The starting design was a 126-residue nanobody (VHH) directed against a WYL domain-containing protein from Peribacillus, possibly just one domain of it. It had no well-defined position on the target, so there were no dependable contacts to build on. All structures and binding outcomes here were computed, and none has been checked by experiment.

Target sequence: MSEYWQLEKCSFAFYTENLKVMRSINRSYSDRIRITAEYFKDGKLRRKQYRFGNAELRRIRGYIASE

Starting nanobody: QVQLVESGGGLVQAGDSLRLSCAASGRTSSLNNTAWFRQAPGKEREFVAAIDLDDGGEYYADSVRGRFTISKDNAKNTVNLRMNSLKSEDTAIYYCAAGRIPRFRDILNPRDYDYWGQGTQVTVSS

In silico complex, binder last:
């Protein structure tokens, strides 16, 4: 499951439980999509939260649509 | 009313470890999250770590992942932050915070936490 929301002008949060999405973001090496928090349950990474700006909005919406 | 009291701050050397504790008292039954935030001079208060009291899941800011561990001590009714491999950039006032945070909300936002301790100073010298 993935979702985004606006924090302030030109600043958004993106949350995902989808490991494929996490790997895609990592492979992009984009400085524009930054990890802000990681969630662990039973010692396993289950979720990441990111921050991103307007320039990445289309990409983030694409990740959500492909789920 | 809920009161939060932090303890365990102090002056340490880079590379050292330190353990912070947050004791909660009062009517805590509506709370589902306890978190640590920190604030360095001239900076905004930033999220460090949180624990979900319902499912035991642990959240970490990327800057502290692998170095800090949050845990709940049920015997003492405390939430603890163990800080390993401390760096000078970890120097800050550390605040315990608690609230009722809906699932899939921004756990990093201080505005979503209803109760705050007075803070404990952590200073890391080189």
């Amino acid at each position: 499951m993935s979702e985004y929301w606006q924090l302030e002008k030109c600043s958004f949060a993106f949350y995902t439980e989808n490991l494929k999405v996490m790997r895609s973001i990592n492979r992009s090496y984009s400085d524009r999509i930054r990890i802000t928090a990681e969630y662990f349950k039973d010692g396993k990474l289950r979720r990441k939260q990111y921050r991103f700006g307007n320039a990445e909005l289309r990409r983030i919406r694409g990740y959500i649509a492909s789920e | 009313q809920v009161q939060l009291v932090e303890s365990g701050g102090g002056l340490v050397q880079a590379g050292d470890s330190l353990r912070l504790s947050c004791a909660a008292s009062g009517r805590t039954s509506s709370l589902n999250n306890t978190a640590w935030f920190r604030q360095a001079p001239g900076k905004e208060r930033e999220f460090v770590a949180a624990i979900d009291l319902d499912d035991g899941g642990e959240y970490y800011a990327d800057s502290v992942r692998g170095r800090f561990t949050i845990s709940k001590d049920n015997a003492k009714n405390t939430v603890n932050l163990r800080m390993n491999s401390l760096k000078s950039e970890d120097t800050a006032i550390y605040y315990c915070a608690a609230g009722r945070i809906p699932r899939f909300r921004d756990i990093l936002n201080p505005r979503d936490y209803d109760y705050w301790g007075q803070g404990t100073q952590v200073t890391v010298s080189s």

Residues are numbered sequentially along each chain, without an antibody numbering scheme. Every substitution was in the nanobody, and each variant was made from the running best and compared with it.

## Variant 1: D55→E/G57→I/E58→D

All three positions lay in CDR2 and had no established partners on the target. The variant ranked worse and was dropped. Its placement remained uncertain, so contacts could not explain why resizing two acidic side chains and replacing a flexible glycine did not help.

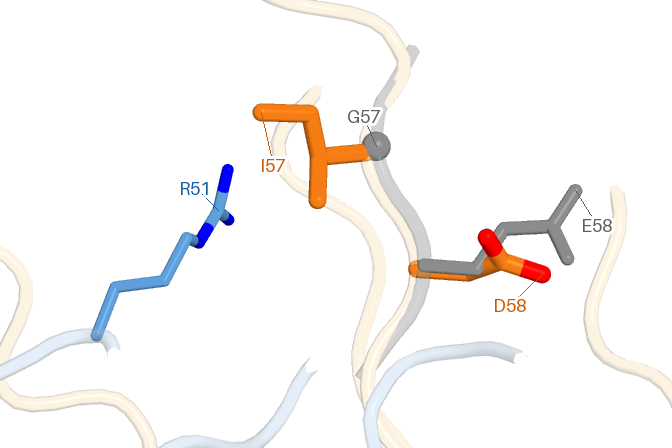
E58→D and G57→I near target R51, with the old binder laid onto the new pose; old side chains are gray, new ones orange and target residues blue. Only one of the repeated predictions is pictured each time, with dashes for its possible hydrogen bonds; only those that persist from model to model count as bonds in the text.

## Variant 2: D55→S/G56→S/Y59→R

These CDR2 substitutions removed a negative charge, added a positive one and replaced a glycine, again at positions without known contacts. Predicted binding was reduced. The nanobody still lacked a settled position, leaving the cause unclear, and the starting design was retained.

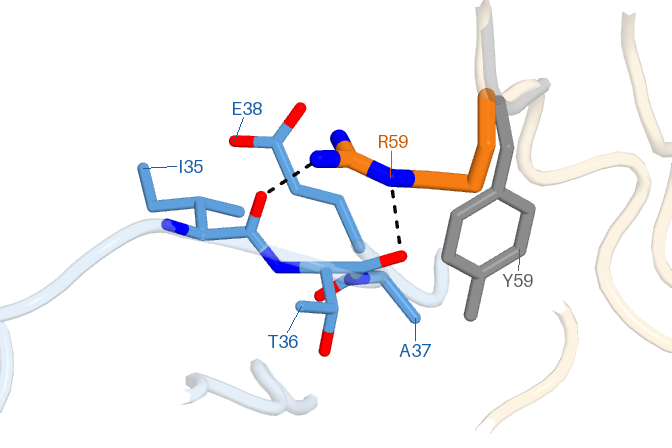
Y59→R with target I35, T36, A37 and E38, the old binder laid onto the new pose.

## Variant 3: F104→R

F104, an aromatic residue in CDR3, had no identifiable partner. With arginine there, the nanobody was expected to be a stronger binder, and it became the running best.

A defined interface now appeared. R104 rested against target Y15 and R47 and formed a salt bridge with target E17. Its long side chain could offer both a packing surface and a charged tip, which plausibly helped locate the loop, although it also brought a positive charge close to that of R47.

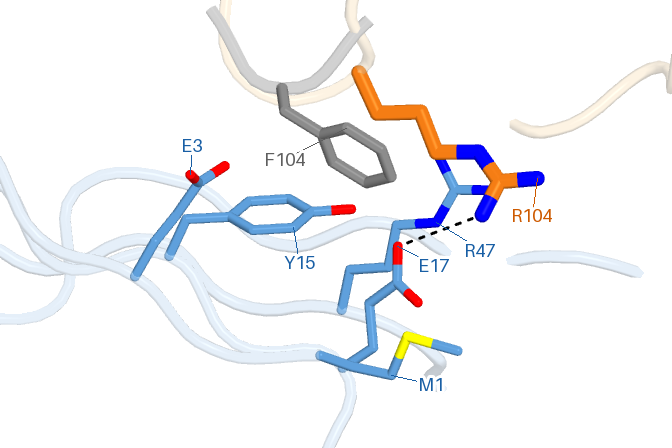
F104→R with target M1, E3, Y15, E17 and R47.

## Variant 4: Y59→G

Y59 in CDR2 lay against target Y39 and hydrogen-bonded to target R47. The glycine variant ranked worse and was not kept. The model no longer placed the nanobody reliably, probably because both interactions had been removed with nothing to take their place.

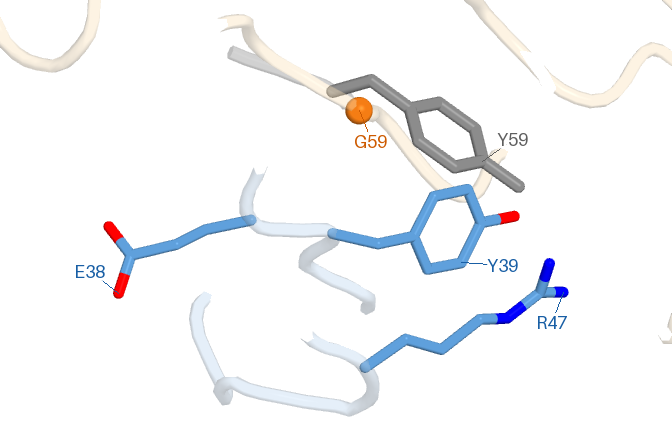
Y59→G with target E38, Y39 and R47.

## Variant 5: G57→W

G57 in CDR2 only grazed target Y39, F40 and K41. Putting tryptophan there sharply reduced predicted binding, and the variant was set aside. No trustworthy binding mode remained. The large indole may have had too little room in this version of the loop, where Y59 already occupied the surface of target Y39.

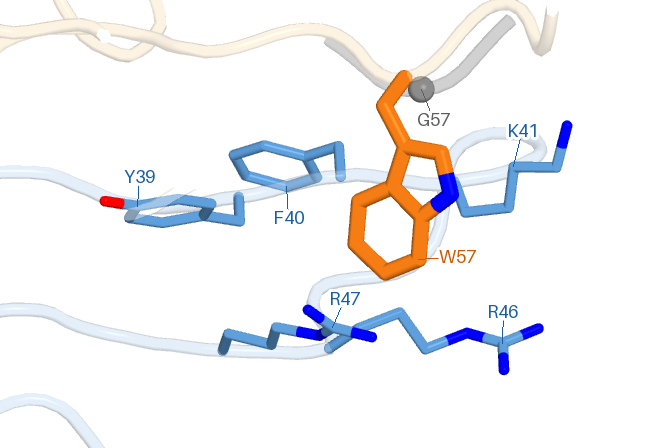
G57→W with target Y39, F40, K41, R46 and R47.

## Variant 6: E58→V/R104→M/L108→Y

E58 in CDR2 shared a backbone hydrogen bond with target F40. In CDR3, R104 contacted target Y15, E17 and R47, while L108 sat against target A37 and Q49. This combination was expected to be a weaker binder and was discarded.

The interface became uncertain. Methionine could not form the salt bridge, and tyrosine may have been too large for the leucine site, but the three effects could not be separated.

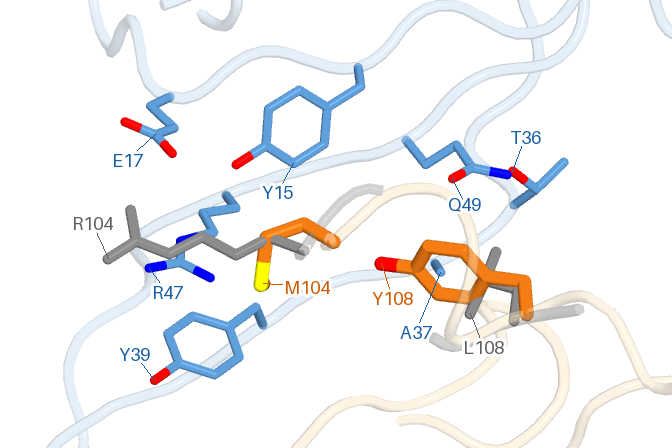
R104→M and L108→Y with target Y15, E17, T36, A37, Y39, R47 and Q49.

## Variant 7: R105→Y

R105 in CDR3 lay across target E3, W5 and Y15 and formed a salt bridge with E3. The tyrosine variant ranked worse, so arginine stayed. Without it the nanobody had no clear placement. Arginine can lie against aromatic rings while pairing with a carboxylate, and a neutral ring probably could not do both jobs.

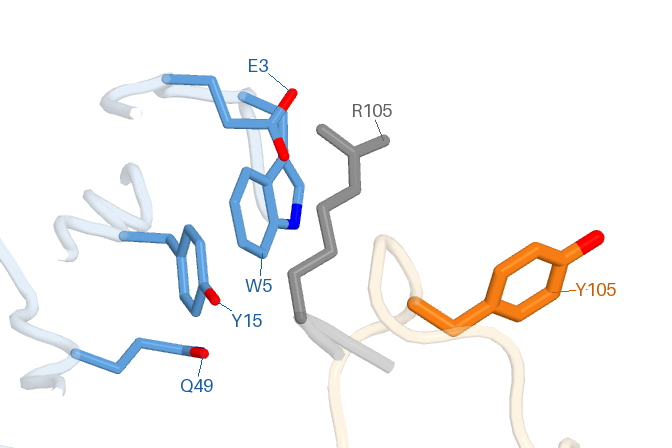
R105→Y with target E3, W5, Y15 and Q49, the variant laid onto the earlier design's pose.

## Variant 8: I101→L/R104→P

I101 in CDR3 had no lasting contact with the target, whereas R104 touched target Y15 and R47 and paired with E17. Predicted binding improved, and both substitutions were carried forward.

P104 kept the contacts with Y15 and R47, giving up the salt bridge but also the nearby like charge. Binder R105 gained a hydrogen bond involving backbone with target Q49, while binder D62 lost its packing against target T36. L101 stayed out of the interface. Proline may have stiffened the loop in a useful shape, though a contribution from leucine could not be excluded. The E17 salt bridge was evidently dispensable.

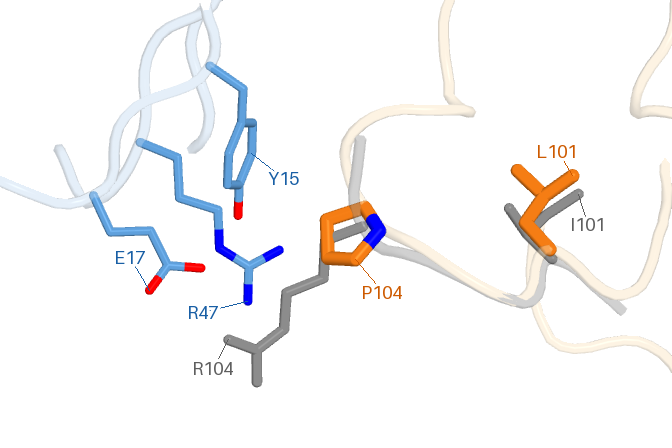
R104→P and I101→L with target Y15, E17 and R47.

## Variant 9: D55→Y/Y59→K/R105→G

D55 hydrogen-bonded to target Y39 and touched K41, and Y59 engaged target Y39 and R47. R105 held target E3, W5, Y15 and Q49. Replacing all three gave a design that ranked far worse and was abandoned.

Its position on the target was unresolved. Contacts in both loops had been stripped at once, and K59 may also have been repelled by target R47, so no single substitution could be blamed.

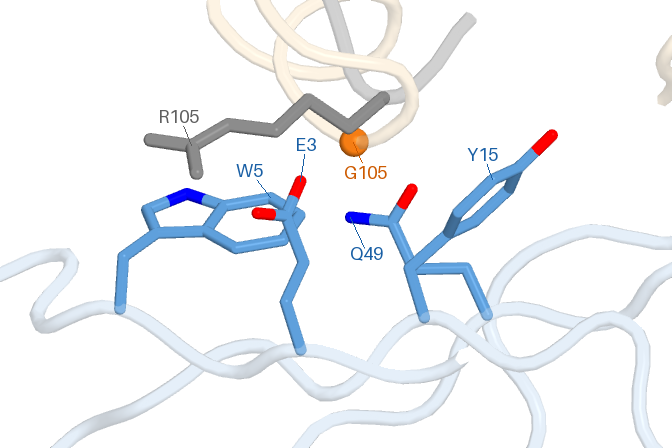
R105→G with target E3, W5, Y15 and Q49.

## Variant 10: G57→W/Y59→G/D114→N

G57 brushed target Y39 and F40, Y59 lay on Y39 and hydrogen-bonded to R47, and D114 in CDR3 had no regular partner. This variant was expected to be a much stronger binder and became the running best.

W57 spread across target Y39, F40, K41, R46 and R47, while G59 only skimmed E38 and Y39. In CDR3, P104 gained a backbone hydrogen bond to target Y39, and I107 settled against the same residue. Binder D55 lost its contacts with target Y39 and K41, and binder D62 lost its backbone bond to target T36. N114 made no consistent contact.

G57→W and Y59→G had each ranked worse alone. A reasonable reading is that removing the tyrosine made room for the tryptophan, which replaced the lost aromatic surface. However, D114→N came with them and CDR3 had changed since those single substitutions, so this coupling was not isolated.

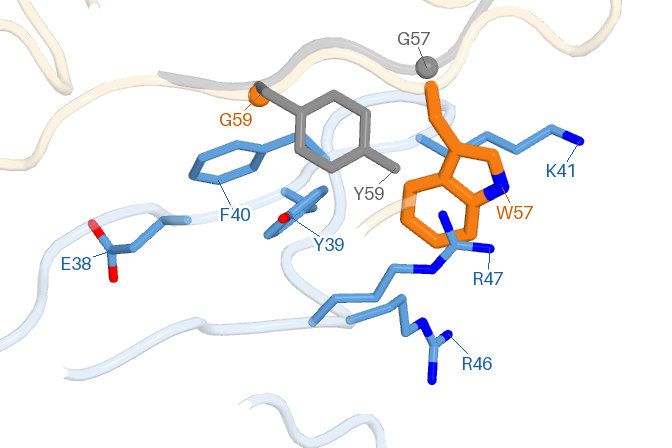
G57→W and Y59→G with target E38, Y39, F40, K41, R46 and R47.

## Variant 11: P104→E/L108→I

P104 touched target Y15 and R47 and made a backbone hydrogen bond to Y39, while L108 covered target T36, A37 and Q49. Predicted binding fell steeply, and neither substitution was kept.

The model lost its defined interface, despite the chance for glutamate to pair with target R47. Loss of proline's rigidity or a poor fit of the β-branched isoleucine could each have been responsible.

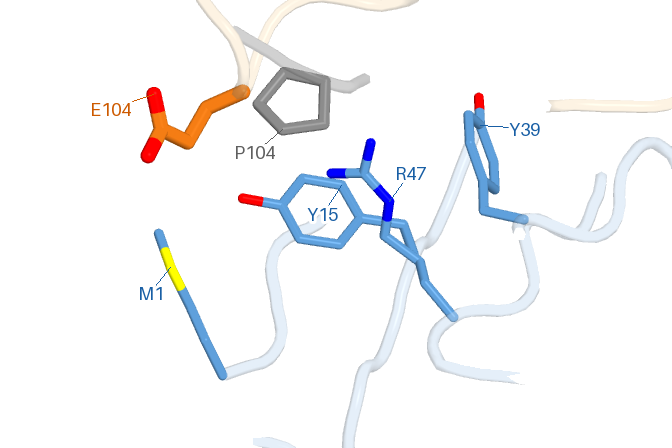
P104→E with target M1, Y15, Y39 and R47.

## Variant 12: R105→L

R105 still contacted target E3, W5 and Y15, with its salt bridge to E3 and backbone hydrogen bond to Q49. The leucine variant ranked far worse and was rejected.

L105 left that patch and made only glancing contact with target Y39 and R47. Binder D62 regained packing and a backbone bond with target T36, but this did not compensate. Together with the tyrosine result, this suggested that the site needed arginine's reach and charge, beyond simple hydrophobic bulk.

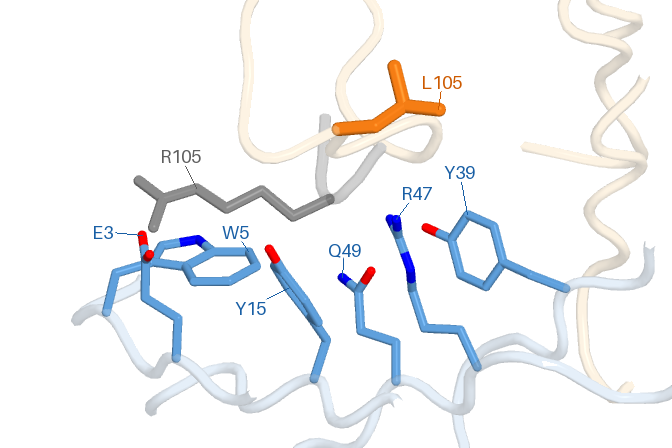
R105→L with target E3, W5, Y15, Y39, R47 and Q49.

## Variant 13: W57→Q/L108→W

W57 covered target Y39, F40, K41, R46 and R47, and L108 rested on target T36, A37 and Q49. The double variant was expected to be a much weaker binder, leaving the running best as it was.

Q57 retained only Y39 and R47, hydrogen-bonding to the latter. W108 touched target L7 and hydrogen-bonded to Q49 but no longer lay on T36 or A37, and binder D62 recovered its backbone bond to T36. The added hydrogen bonds apparently did not repay the lost packing, though the cost could not be divided between the two sites.

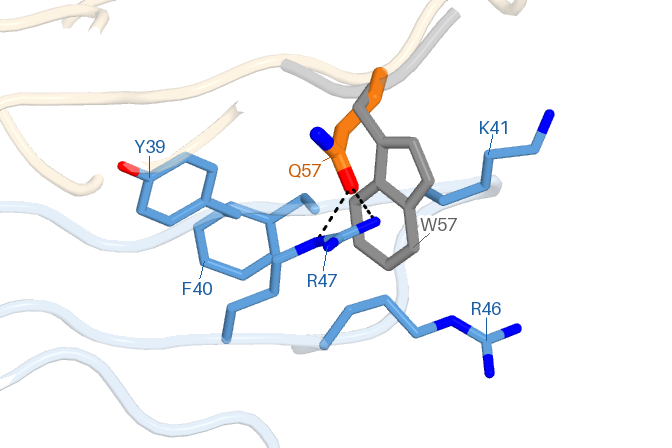
W57→Q with target Y39, F40, K41, R46 and R47.

## Variant 14: W57→K/P104→I

W57 lay on the patch around target Y39, and P104 contacted target Y15, Y39 and R47. Changing both greatly reduced predicted binding, and the pair was dropped.

No reliable placement survived. Lysine would have faced the positive charges of target K41, R46 and R47, while isoleucine lacked proline's backbone constraint. Either could have mattered.

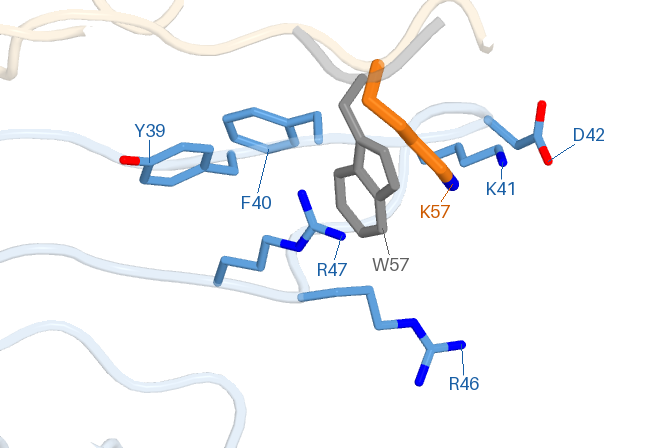
W57→K with target Y39, F40, K41, D42, R46 and R47, the variant laid onto the earlier design's pose.

## Variant 15: W57→R

This time W57, which spanned target Y39, F40, K41, R46 and R47, was replaced on its own. The variant ranked far worse, and tryptophan was retained.

The nanobody adopted a different pose, with R57 against target I35. The original patch, aromatic and rich in basic residues, probably suited a neutral indole much better than another positive charge.

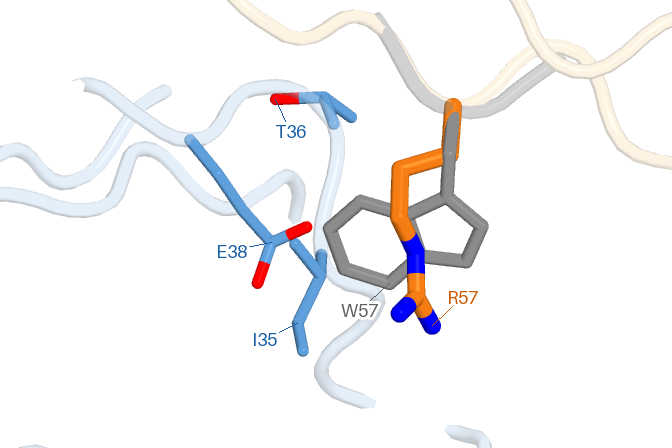
W57→R with target I35, T36 and E38, the old binder laid onto the new pose.

## Variant 16: N33→I

N33 in CDR1 had no persistent contact with the target. Isoleucine improved predicted binding, making this the running best.

I33 did not engage the target either, but the interface shifted. Binder D55 formed a salt bridge with target K41, D62 regained its backbone bond to target T36, and P104 added packing against target Y39. W57 lost contact with target F40, K41 and R46. The effect was presumably indirect, perhaps through the way CDR1 supported the neighboring loops.

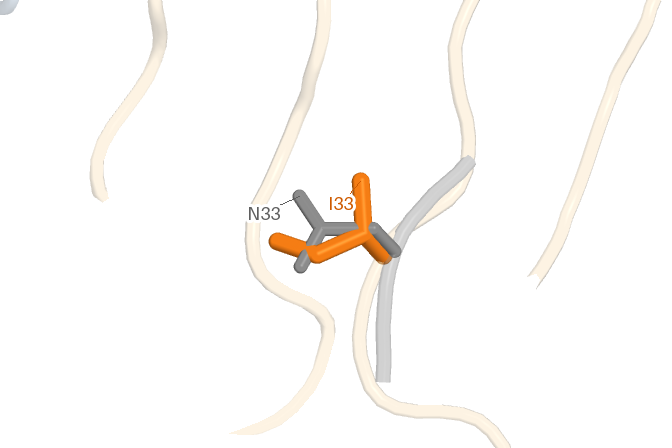
N33→I, with no target residue close enough to be drawn.

## Variant 17: G59→S/R105→L

G59 lightly touched target E38 and Y39, while R105 kept its contacts with target E3, W5, Y15 and Q49. The variant was expected to be a much weaker binder and was not carried forward.

The nanobody's placement became uncertain again. R105→L had already been very costly alone and was the likely main cause, leaving the effect of serine unknown.

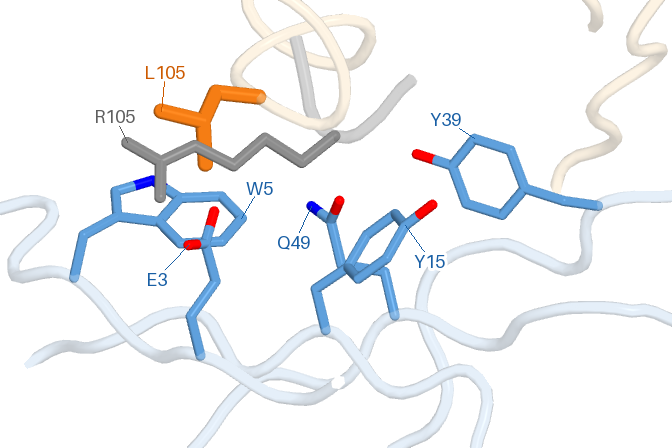
R105→L with target E3, W5, Y15, Y39 and Q49.

## The resulting design and its target

The best design overall was variant 16, which differed from the start by N33→I/G57→W/Y59→G/I101→L/F104→P/D114→N. It ranked far better than the starting nanobody and had a confidently predicted interface.

Final nanobody: QVQLVESGGGLVQAGDSLRLSCAASGRTSSLNITAWFRQAPGKEREFVAAIDLDDGWEGYADSVRGRFTISKDNAKNTVNLRMNSLKSEDTAIYYCAAGRLPRPRDILNPRDYNYWGQGTQVTVSS

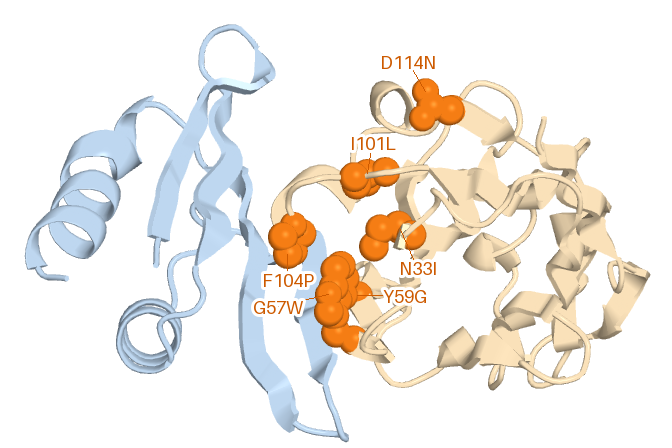
The whole final complex, with the target pale blue, the binder pale orange and the side chains that differ from the start as orange spheres.

The predictions favored a binder that ran along the target strand from I35 to K41. Binder E58, Y60 and D62 made backbone-to-backbone hydrogen bonds with target F40, E38 and T36, respectively, much as paired β-strands do. The framework also supplied side chains: Y60 and R65 lay against target F40, D62 touched I35, and R65 formed a salt bridge with E38, perhaps offsetting the nearby negative charge of D62. In CDR2, acidic D55 paired with target K41.

Target Y39 was the hub, contacted by binder W57, P104 and I107. The models favored tryptophan at 57 together with glycine at 59, and a compact proline at 104 against target Y15, Y39 and R47. They clearly preferred arginine at 105, to cover target W5 and Y15 while pairing with E3. Leucine suited 108, against target A37 and Q49, although its alternatives were only tried in combinations. Isoleucine at 33 appeared to help from outside the interface.

The predictions argued against replacing R105 with a neutral side chain, putting a positive charge at 57, or changing only one half of the 57/59 pair.